# Fitting a helical minibinder to a PTS EIIA domain

How can two helices cover a patch of methionine, leucine and isoleucine while also suiting the charged and polar groups around it? That was the problem posed by this site on a PTS EIIA type-2 domain-containing protein from Bacillaceae. The structures and binding effects that follow may be plausible, but all were computed rather than measured.

The target: MKVIRELLNKELIFFENADNKEEILRKMGRKLLENGLVKEGFIESIVKREEKYPTGIDLSVVGEDLPNVAVPHSEPEYSNCKKLVVVKLEKDIKFNNMIDPSKELKVKYLFFILNNEKSNQTNILSHLMSFLTQESKMKGLENLKTKDEVYQYLISNK

The starting binder: QSKEEIEIFYEMEYQLLKAFLRALRRIKRKRKRGKLSGSTESLLRKAIKKFEAASKRIEKEIAAQ

Here is the predicted structure of the unmutated complex.
């Protein structure tokens, strides 16, 4: 979890509302571009990747009533930093299942991975996935109401 | 598209699938020692099978570069 803690920033935790997958990806991409965290081309890249290689994760196999997530990411060339962006959606948005792309999933959380290094992706993805697949992790997020609470929860995990 | 760019692209997808597969296998091992519902066990087996197929497809695409 030290890897994930080093990627976290309270300012990169968002509570958002959008009507569909493309809308939220473009909305977040614009915010990240405006803040200098990503480069031109990031928005089109992340939308294209999510369509071709969906990142929706069905957490029902981990435990009952867990919220589903997606992990949008893009090539290192489009990032100016190494950060994790966390989005809690006020209403669920349909994404496609990573392991069954013909199937839709209602997703409540997005974890955008920004990484401007050509290597080291394995470590980031492995740690994030280990966090997401522990029984209580996503349930704990639903009880949290502020950016501070989410930040402290994520950096304190075991 | 350069060979390096293609490898980075598929490496990211492969590592995501690989990390999820590791997590699912860990959950399955715990279930052999404990009790979960039959419907959850069926979902878990289906997920592992589909993930393995996807991982192998990506691995072949990387090797073909």
């Amino acid at each position: 979890m030290k890897v994930i803690r080093e990627l976290l920033n309270k300012e990169l935790i968002f509570f958002e509302n959008a009507d569909n997958k493309e809308e939220i990806l473009r909305k977040m991409g614009r915010k990240l571009l405006e803040n200098g965290l990503v480069k031109e081309g990031f928005i089109e890249s992340i939308v294209k990747r999510e369509e071709k290689y969906p990142t929706g994760i069905d957490l029902s196999v981990v435990g009952e009533d867990l919220p589903n997530v997606a992990v949008p990411h893009s090539e290192p060339e489009y990032s100016n930093c190494k950060k994790l962006v966390v989005v809690k959606l006020e209403k669920d948005i349909k994404f496609n299942n990573m392991i069954d792309p013909s199937k839709e999933l209602k997703v409540k959380y997005l974890f955008f991975i920004l990484n401007n290094e050509k290597s080291n992706q394995t470590n980031i993805l492995s740690h994030l996935m280990s966090f997401l697949t522990q029984e209580s992790k996503m349930k704990g997020l639903e009880n949290l109401k502020t950016k501070d609470e989410v930040y402290q929860y994520l950096i304190s995990n075991k | 598209q350069s060979k390096e760019e293609i490898e980075i692209f598929y490496e990211m997808e492969y590592q995501l699938l690989k990390a999820f597969l590791r997590a699912l296998r860990r959950i399955k091992r715990k279930r052999k020692r404990g009790k979960l519902s039959g419907s959850t066990e069926s979902l878990l087996r289906k997920a592992i099978k589909k993930f393995e197929a996807a991982s192998k497809r990506i691995e072949k695409e990387i090797a073909a570069q």

Each trial made substitutions in the parent, meaning the best binder up to that point, and was judged against it.

## 1. L16F and L17N

With L16F and L17N in helix 1, predicted binding was reduced. L16 had rested against the target's T55, M98 and L125, and L17 against M98; the variant could not be placed reliably. Crowding by the ring or a polar amide beside methionine could have been responsible. The starting design remained the parent.

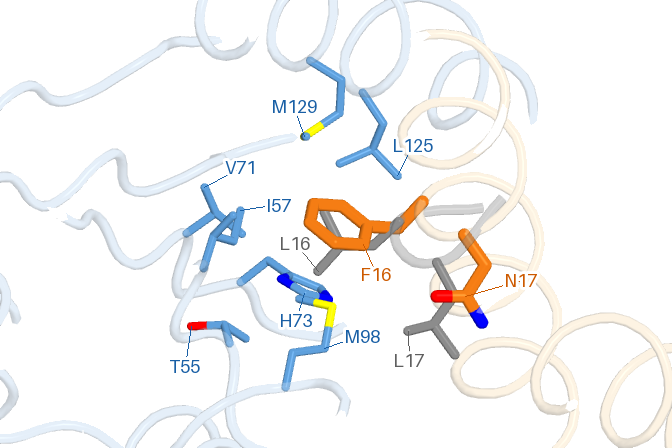
L16F and L17N, with old side chains in gray, new ones in orange, and target residues including T55, M98 and L125 in blue. Only one of the repeated predictions is pictured each time, with dashes for its possible hydrogen bonds; only those that persist from model to model count as bonds in the text.

## 2. Q15R and T40K

Pairing Q15R in helix 1 with T40K in helix 2 left predicted binding essentially unchanged. Arginine preserved glutamine's hydrogen bond to target T122. Lysine reached target E64 where threonine had lacked a stable partner, but with no evident net benefit, and neither was kept.

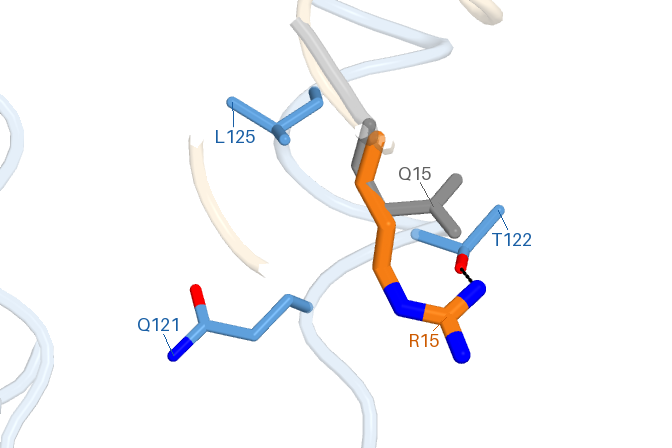
Q15R beside target Q121, T122 and L125.

## 3. F9A and E13Q

F9A and E13Q, both in helix 1, came out ahead in the prediction. Alanine kept the phenylalanine's contact with target Y53 but let go of R49. Glutamine also stayed against Y53, trading glutamate's salt bridge to target R49 and hydrogen bond to H73 for a hydrogen bond to the P54 backbone.

An amide can donate to a backbone carbonyl, as a carboxylate cannot. That may have mattered, although the alanine's share could not be separated. This variant became the parent.

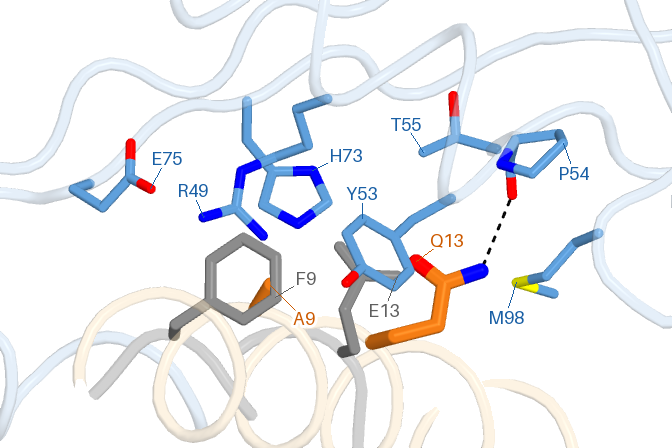
E13Q and F9A near target R49, Y53, P54 and H73.

## 4. F20L and A54Y

Computed binding went down with F20L and A54Y. From helix 1, F20 had spanned the target's I57, L59, M129 and T133, whereas leucine reached only I57 and M129. On helix 2, tyrosine met target I99, as alanine had. Poorer filling of the hydrophobic patch seemed the likelier cause, though neither change was tried alone.

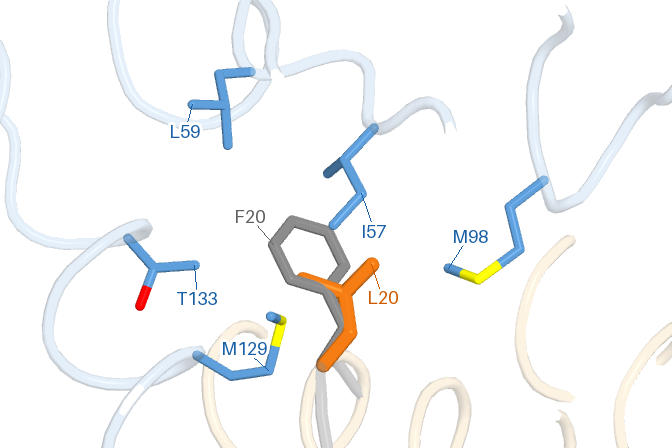
F20L among target I57, L59, M129 and T133.

## 5. L24H and F51V

Together, L24H and F51V were expected to hurt binding. L24 in helix 1 had grazed target V61, V62 and T133, while F51 in helix 2 had leaned on M98 and I99. Neither replacement held a lasting contact. The binder shifted and its Q13 lost the backbone hydrogen bond, suggesting that one or both original side chains had helped seat the helices.

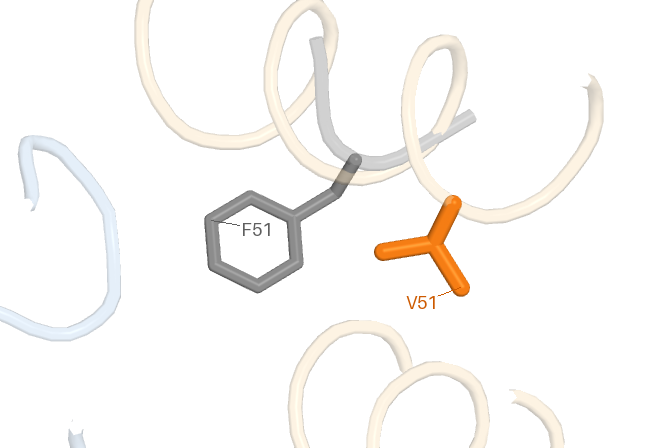
F51V, with the old binder overlaid on the new pose and no target residue near enough to draw.

## 6. I27K

I27K alone improved predicted binding. This helix 1 isoleucine had lain against target V62 and T133; lysine only brushed T133 and E135. A positive charge near that glutamate may have been favorable, and the binder's F20 also picked up target M98 while leaving L59. The contacts gave no firm explanation, but K27 was carried forward.

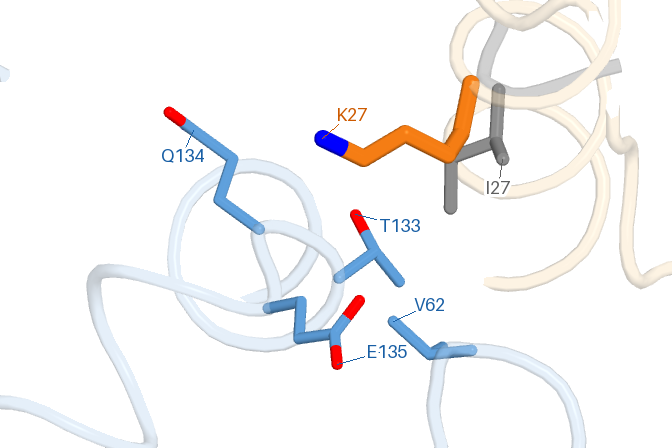
I27K near target V62, T133 and E135.

## 7. Q1M and T40A

Q1M with T40A came out far behind in the prediction. The binder's first residue gave up a hydrogen bond to target K52 for a glancing approach to K118, and position 40 lost its hold on target V61. The binder adopted a different pose altogether, so the cost could not be pinned on either contact.

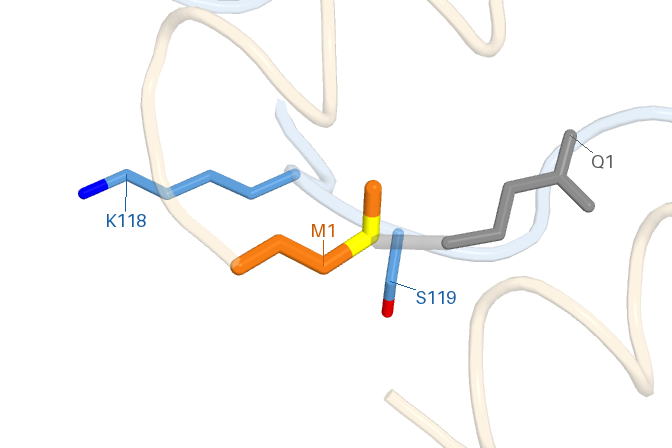
Q1M near target K118 and S119, with the old binder overlaid on the new pose.

## 8. R31F

R31F, late in helix 1, made little difference to computed binding. Arginine's salt bridge with target E135 disappeared, and phenylalanine found no regular partner. That ion pair was apparently dispensable, perhaps because water competes well for charges at an interface's edge. The parent kept R31.

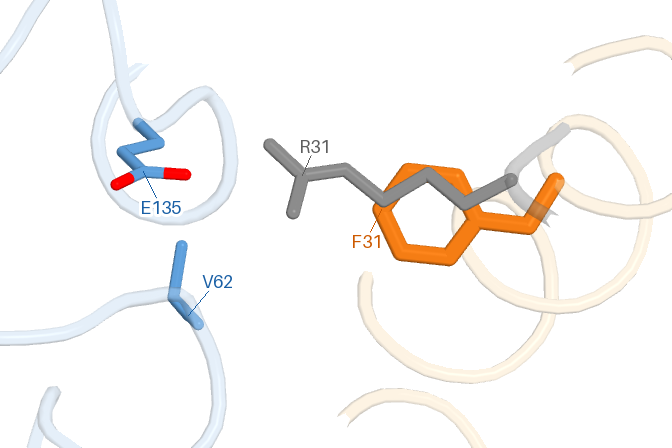
R31F with target V62 and E135.

## 9. A23T

Predicted binding was reduced by A23T. In helix 1, alanine had sat against target M129 and T133; threonine retained only T133. The binder's L16 and A19 also lost contact with target T55 and L125, respectively, as though the branched, polar side chain had disturbed the fit along the helix.

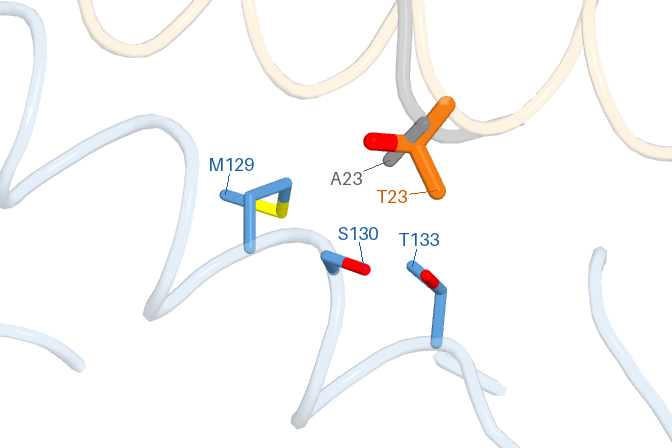
A23T facing target M129, S130 and T133.

## 10. F20I and L44M

Computed binding fell sharply with F20I and L44M. F20 had covered target I57, M98, M129 and T133, and L44 in helix 2 had met I99. No dependable arrangement emerged for the variant. As in trial 4, an aliphatic residue seemed a poor stand-in for the broad ring, but again a second substitution clouded the inference.

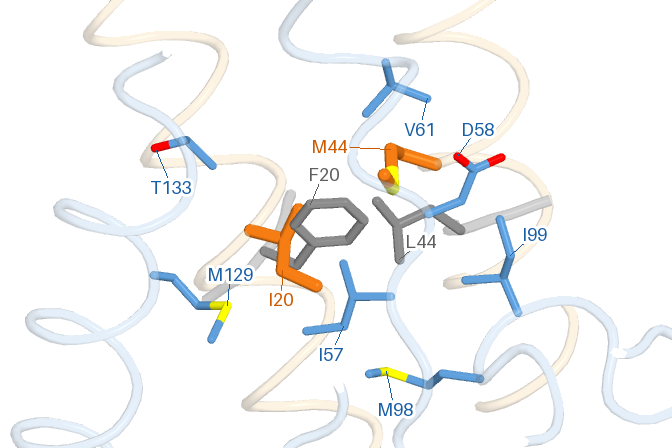
F20I and L44M amid target I57, M98, I99, M129 and T133.

## 11. L17F and L44E

L17F and L44E were expected to hurt binding badly. Phenylalanine only skimmed target M98, where leucine had nestled, and glutamate lost the contact with target I99. The binder moved, breaking its Q15 hydrogen bond to target T122. An ill-fitting ring, a charge beside nonpolar surface, or both could have displaced it.

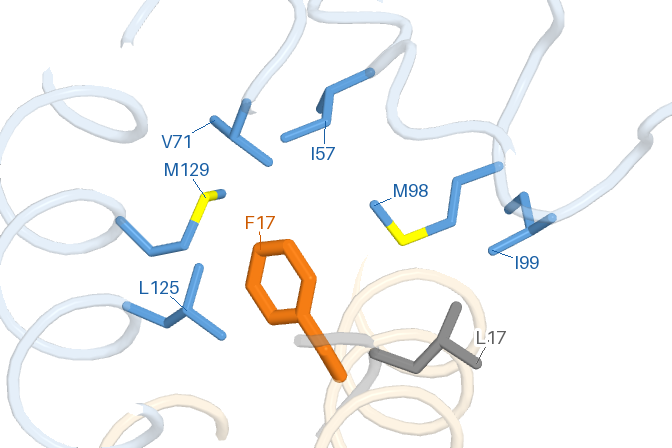
L17F with target I57, M98 and I99.

## 12. A19V

The modest substitution A19V greatly reduced predicted binding. Alanine, midway along helix 1, had fitted against target L125 and M129. Valine touched both and added S126, so lost contacts were not the explanation. More likely, the binder and target helices approached too closely here to accommodate a branched side chain comfortably.

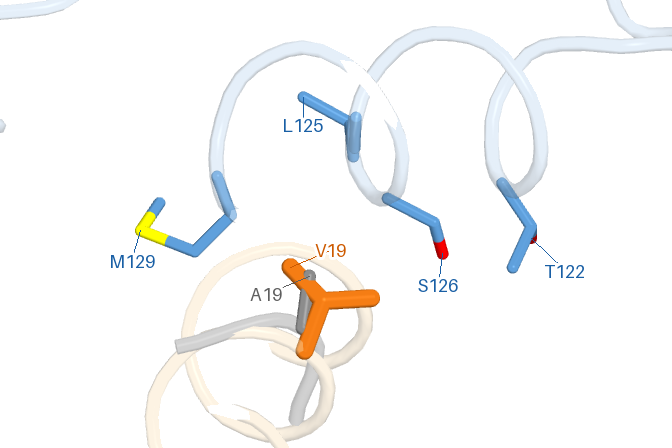
A19V against target L125, S126 and M129.

## 13. L43F

L43F, in helix 2, came out behind in the prediction. The ring settled onto target I99, which leucine had scarcely reached, and the binder's L17 gained contact there too. These added contacts did not account for the decline.

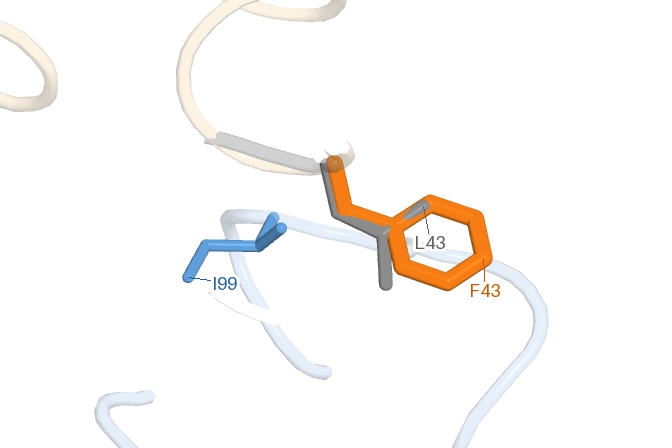
L43F beside target I99.

## 14. E5R

Reversing a charge early in helix 1 with E5R lowered computed binding. Glutamate had stood near the similarly charged target E77; arginine formed a salt bridge with it and a hydrogen bond to Y78. The local chemistry looked more complementary, leaving the result unexplained, and E5 stayed.

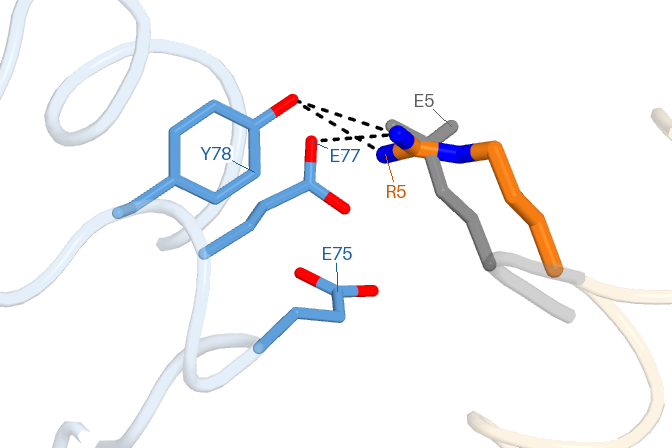
E5R near target E75, E77 and Y78.

## 15. Y10R and F51T

With Y10R and F51T, computed binding went up. Arginine in helix 1 took over tyrosine's contact with target Y53. In this parent F51 had also lain against Y53, whereas threonine met target I99. Elsewhere, the binder's F20 gained I99 and its K27 hydrogen-bonded to the backbone of target T133.

Arginine can interact favorably with an aromatic ring, and the smaller threonine may have let the helices resettle. Neither effect was isolated, and both substitutions entered the parent.

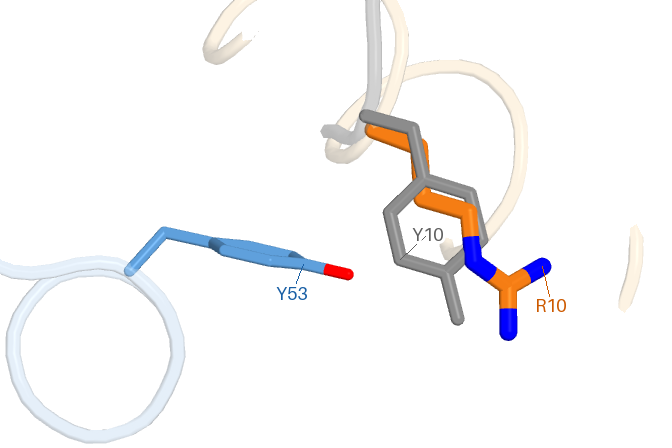
Y10R alongside target Y53.

## 16. Q13K and L44K

Introducing Q13K and L44K reduced predicted binding. K13 still lay against target Y53 but lacked the hydrogen bond to the P54 backbone, and the binder's R10 lost Y53. Position 44 remained at the fringe of target V61. Together with trial 3, this suggested a preference for a neutral amide at 13, although both trials involved paired changes.

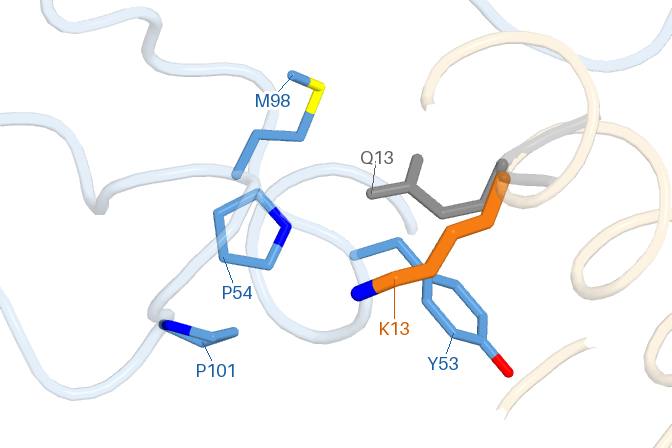
Q13K near target Y53, P54 and M98.

## 17. L36R and S55A

L36R in the connecting loop and S55A in helix 2 came out about level in the prediction. Neither position engaged the target consistently, before or after. The binder's K27 lost its backbone hydrogen bond without obvious cost, and the parent was retained.

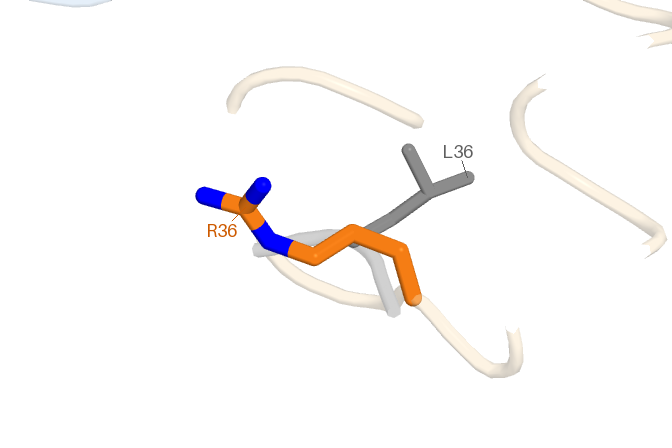
L36R, with no target residue within drawing distance.

## 18. Q1D and E5A

Computed binding hardly moved with Q1D and E5A. Where glutamine had only grazed target K48 and E75, aspartate formed a salt bridge with R49. Alanine removed the like-charge pairing with target E77, but also a hydrogen bond to Y78. Gains and losses may have cancelled, and the pair was not adopted.

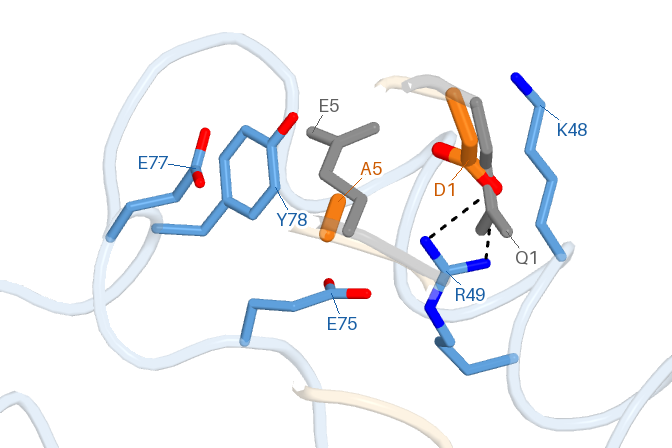
E5A and Q1D with target R49, E75, E77 and Y78.

## 19. I8L and L43Q

I8L and L43Q left predicted binding much as it was. Leucine in helix 1 maintained contact with target E75 and added K118. At 43, contact with target V61 dwindled to a light touch on S60 and V61, and the binder's K50 lost its salt bridge to target D100. These peripheral changes seemed tolerated, but were not kept.

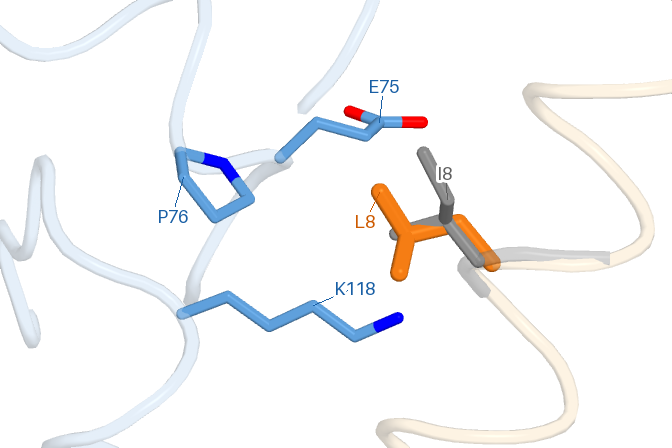
I8L beside target E75, P76 and K118.

## What this target wanted

The best design came from trial 15 and carried F9A, Y10R, E13Q, I27K and F51T. It finished far ahead of the start in predicted binding, with a confidently modelled interface.

Its sequence: QSKEEIEIAREMQYQLLKAFLRALRRKKRKRKRGKLSGSTESLLRKAIKKTEAASKRIEKEIAAQ

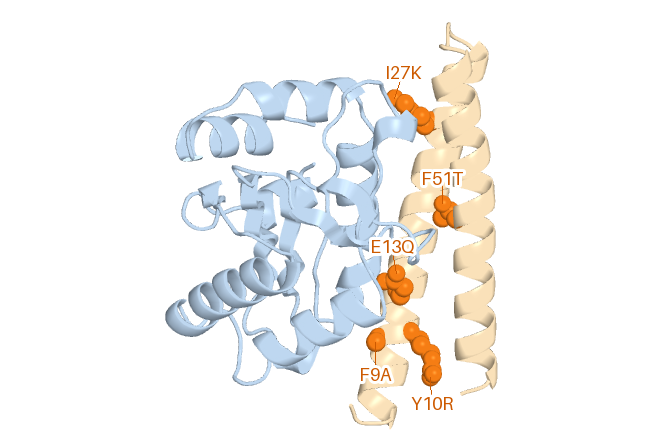
The whole final complex, with the target pale blue, the binder pale orange and side chains that differ from the start as orange spheres.

The predictions favored a closely fitted hydrophobic face on helix 1. The binder's L16 and L17 lay against target M98, while F20 spread across I57, M98, I99, M129 and T133. Beside these, binder positions 19 and 23 did best as alanine, a preference shown by single substitutions and strongest at 19.

Around that core, the favored design placed A9, R10 and Q13 against target Y53, with Q13 bonding to the P54 backbone. Position 15 reached target T122 as either glutamine or arginine, and lysine was preferred to isoleucine at 27, near target T133 and E135. Helix 2 lent support at target V61 and I99.

The predictions argued against enlarging the alanines at 19 and 23 and, on the evidence of paired substitutions, against replacing the leucines at 16 and 17, removing the ring at 20 or putting a charge at 13. Nor did they reward an extra salt bridge at 5 or a larger side chain at 43. They favored preserving the shape of the central helix face over simply adding contacts.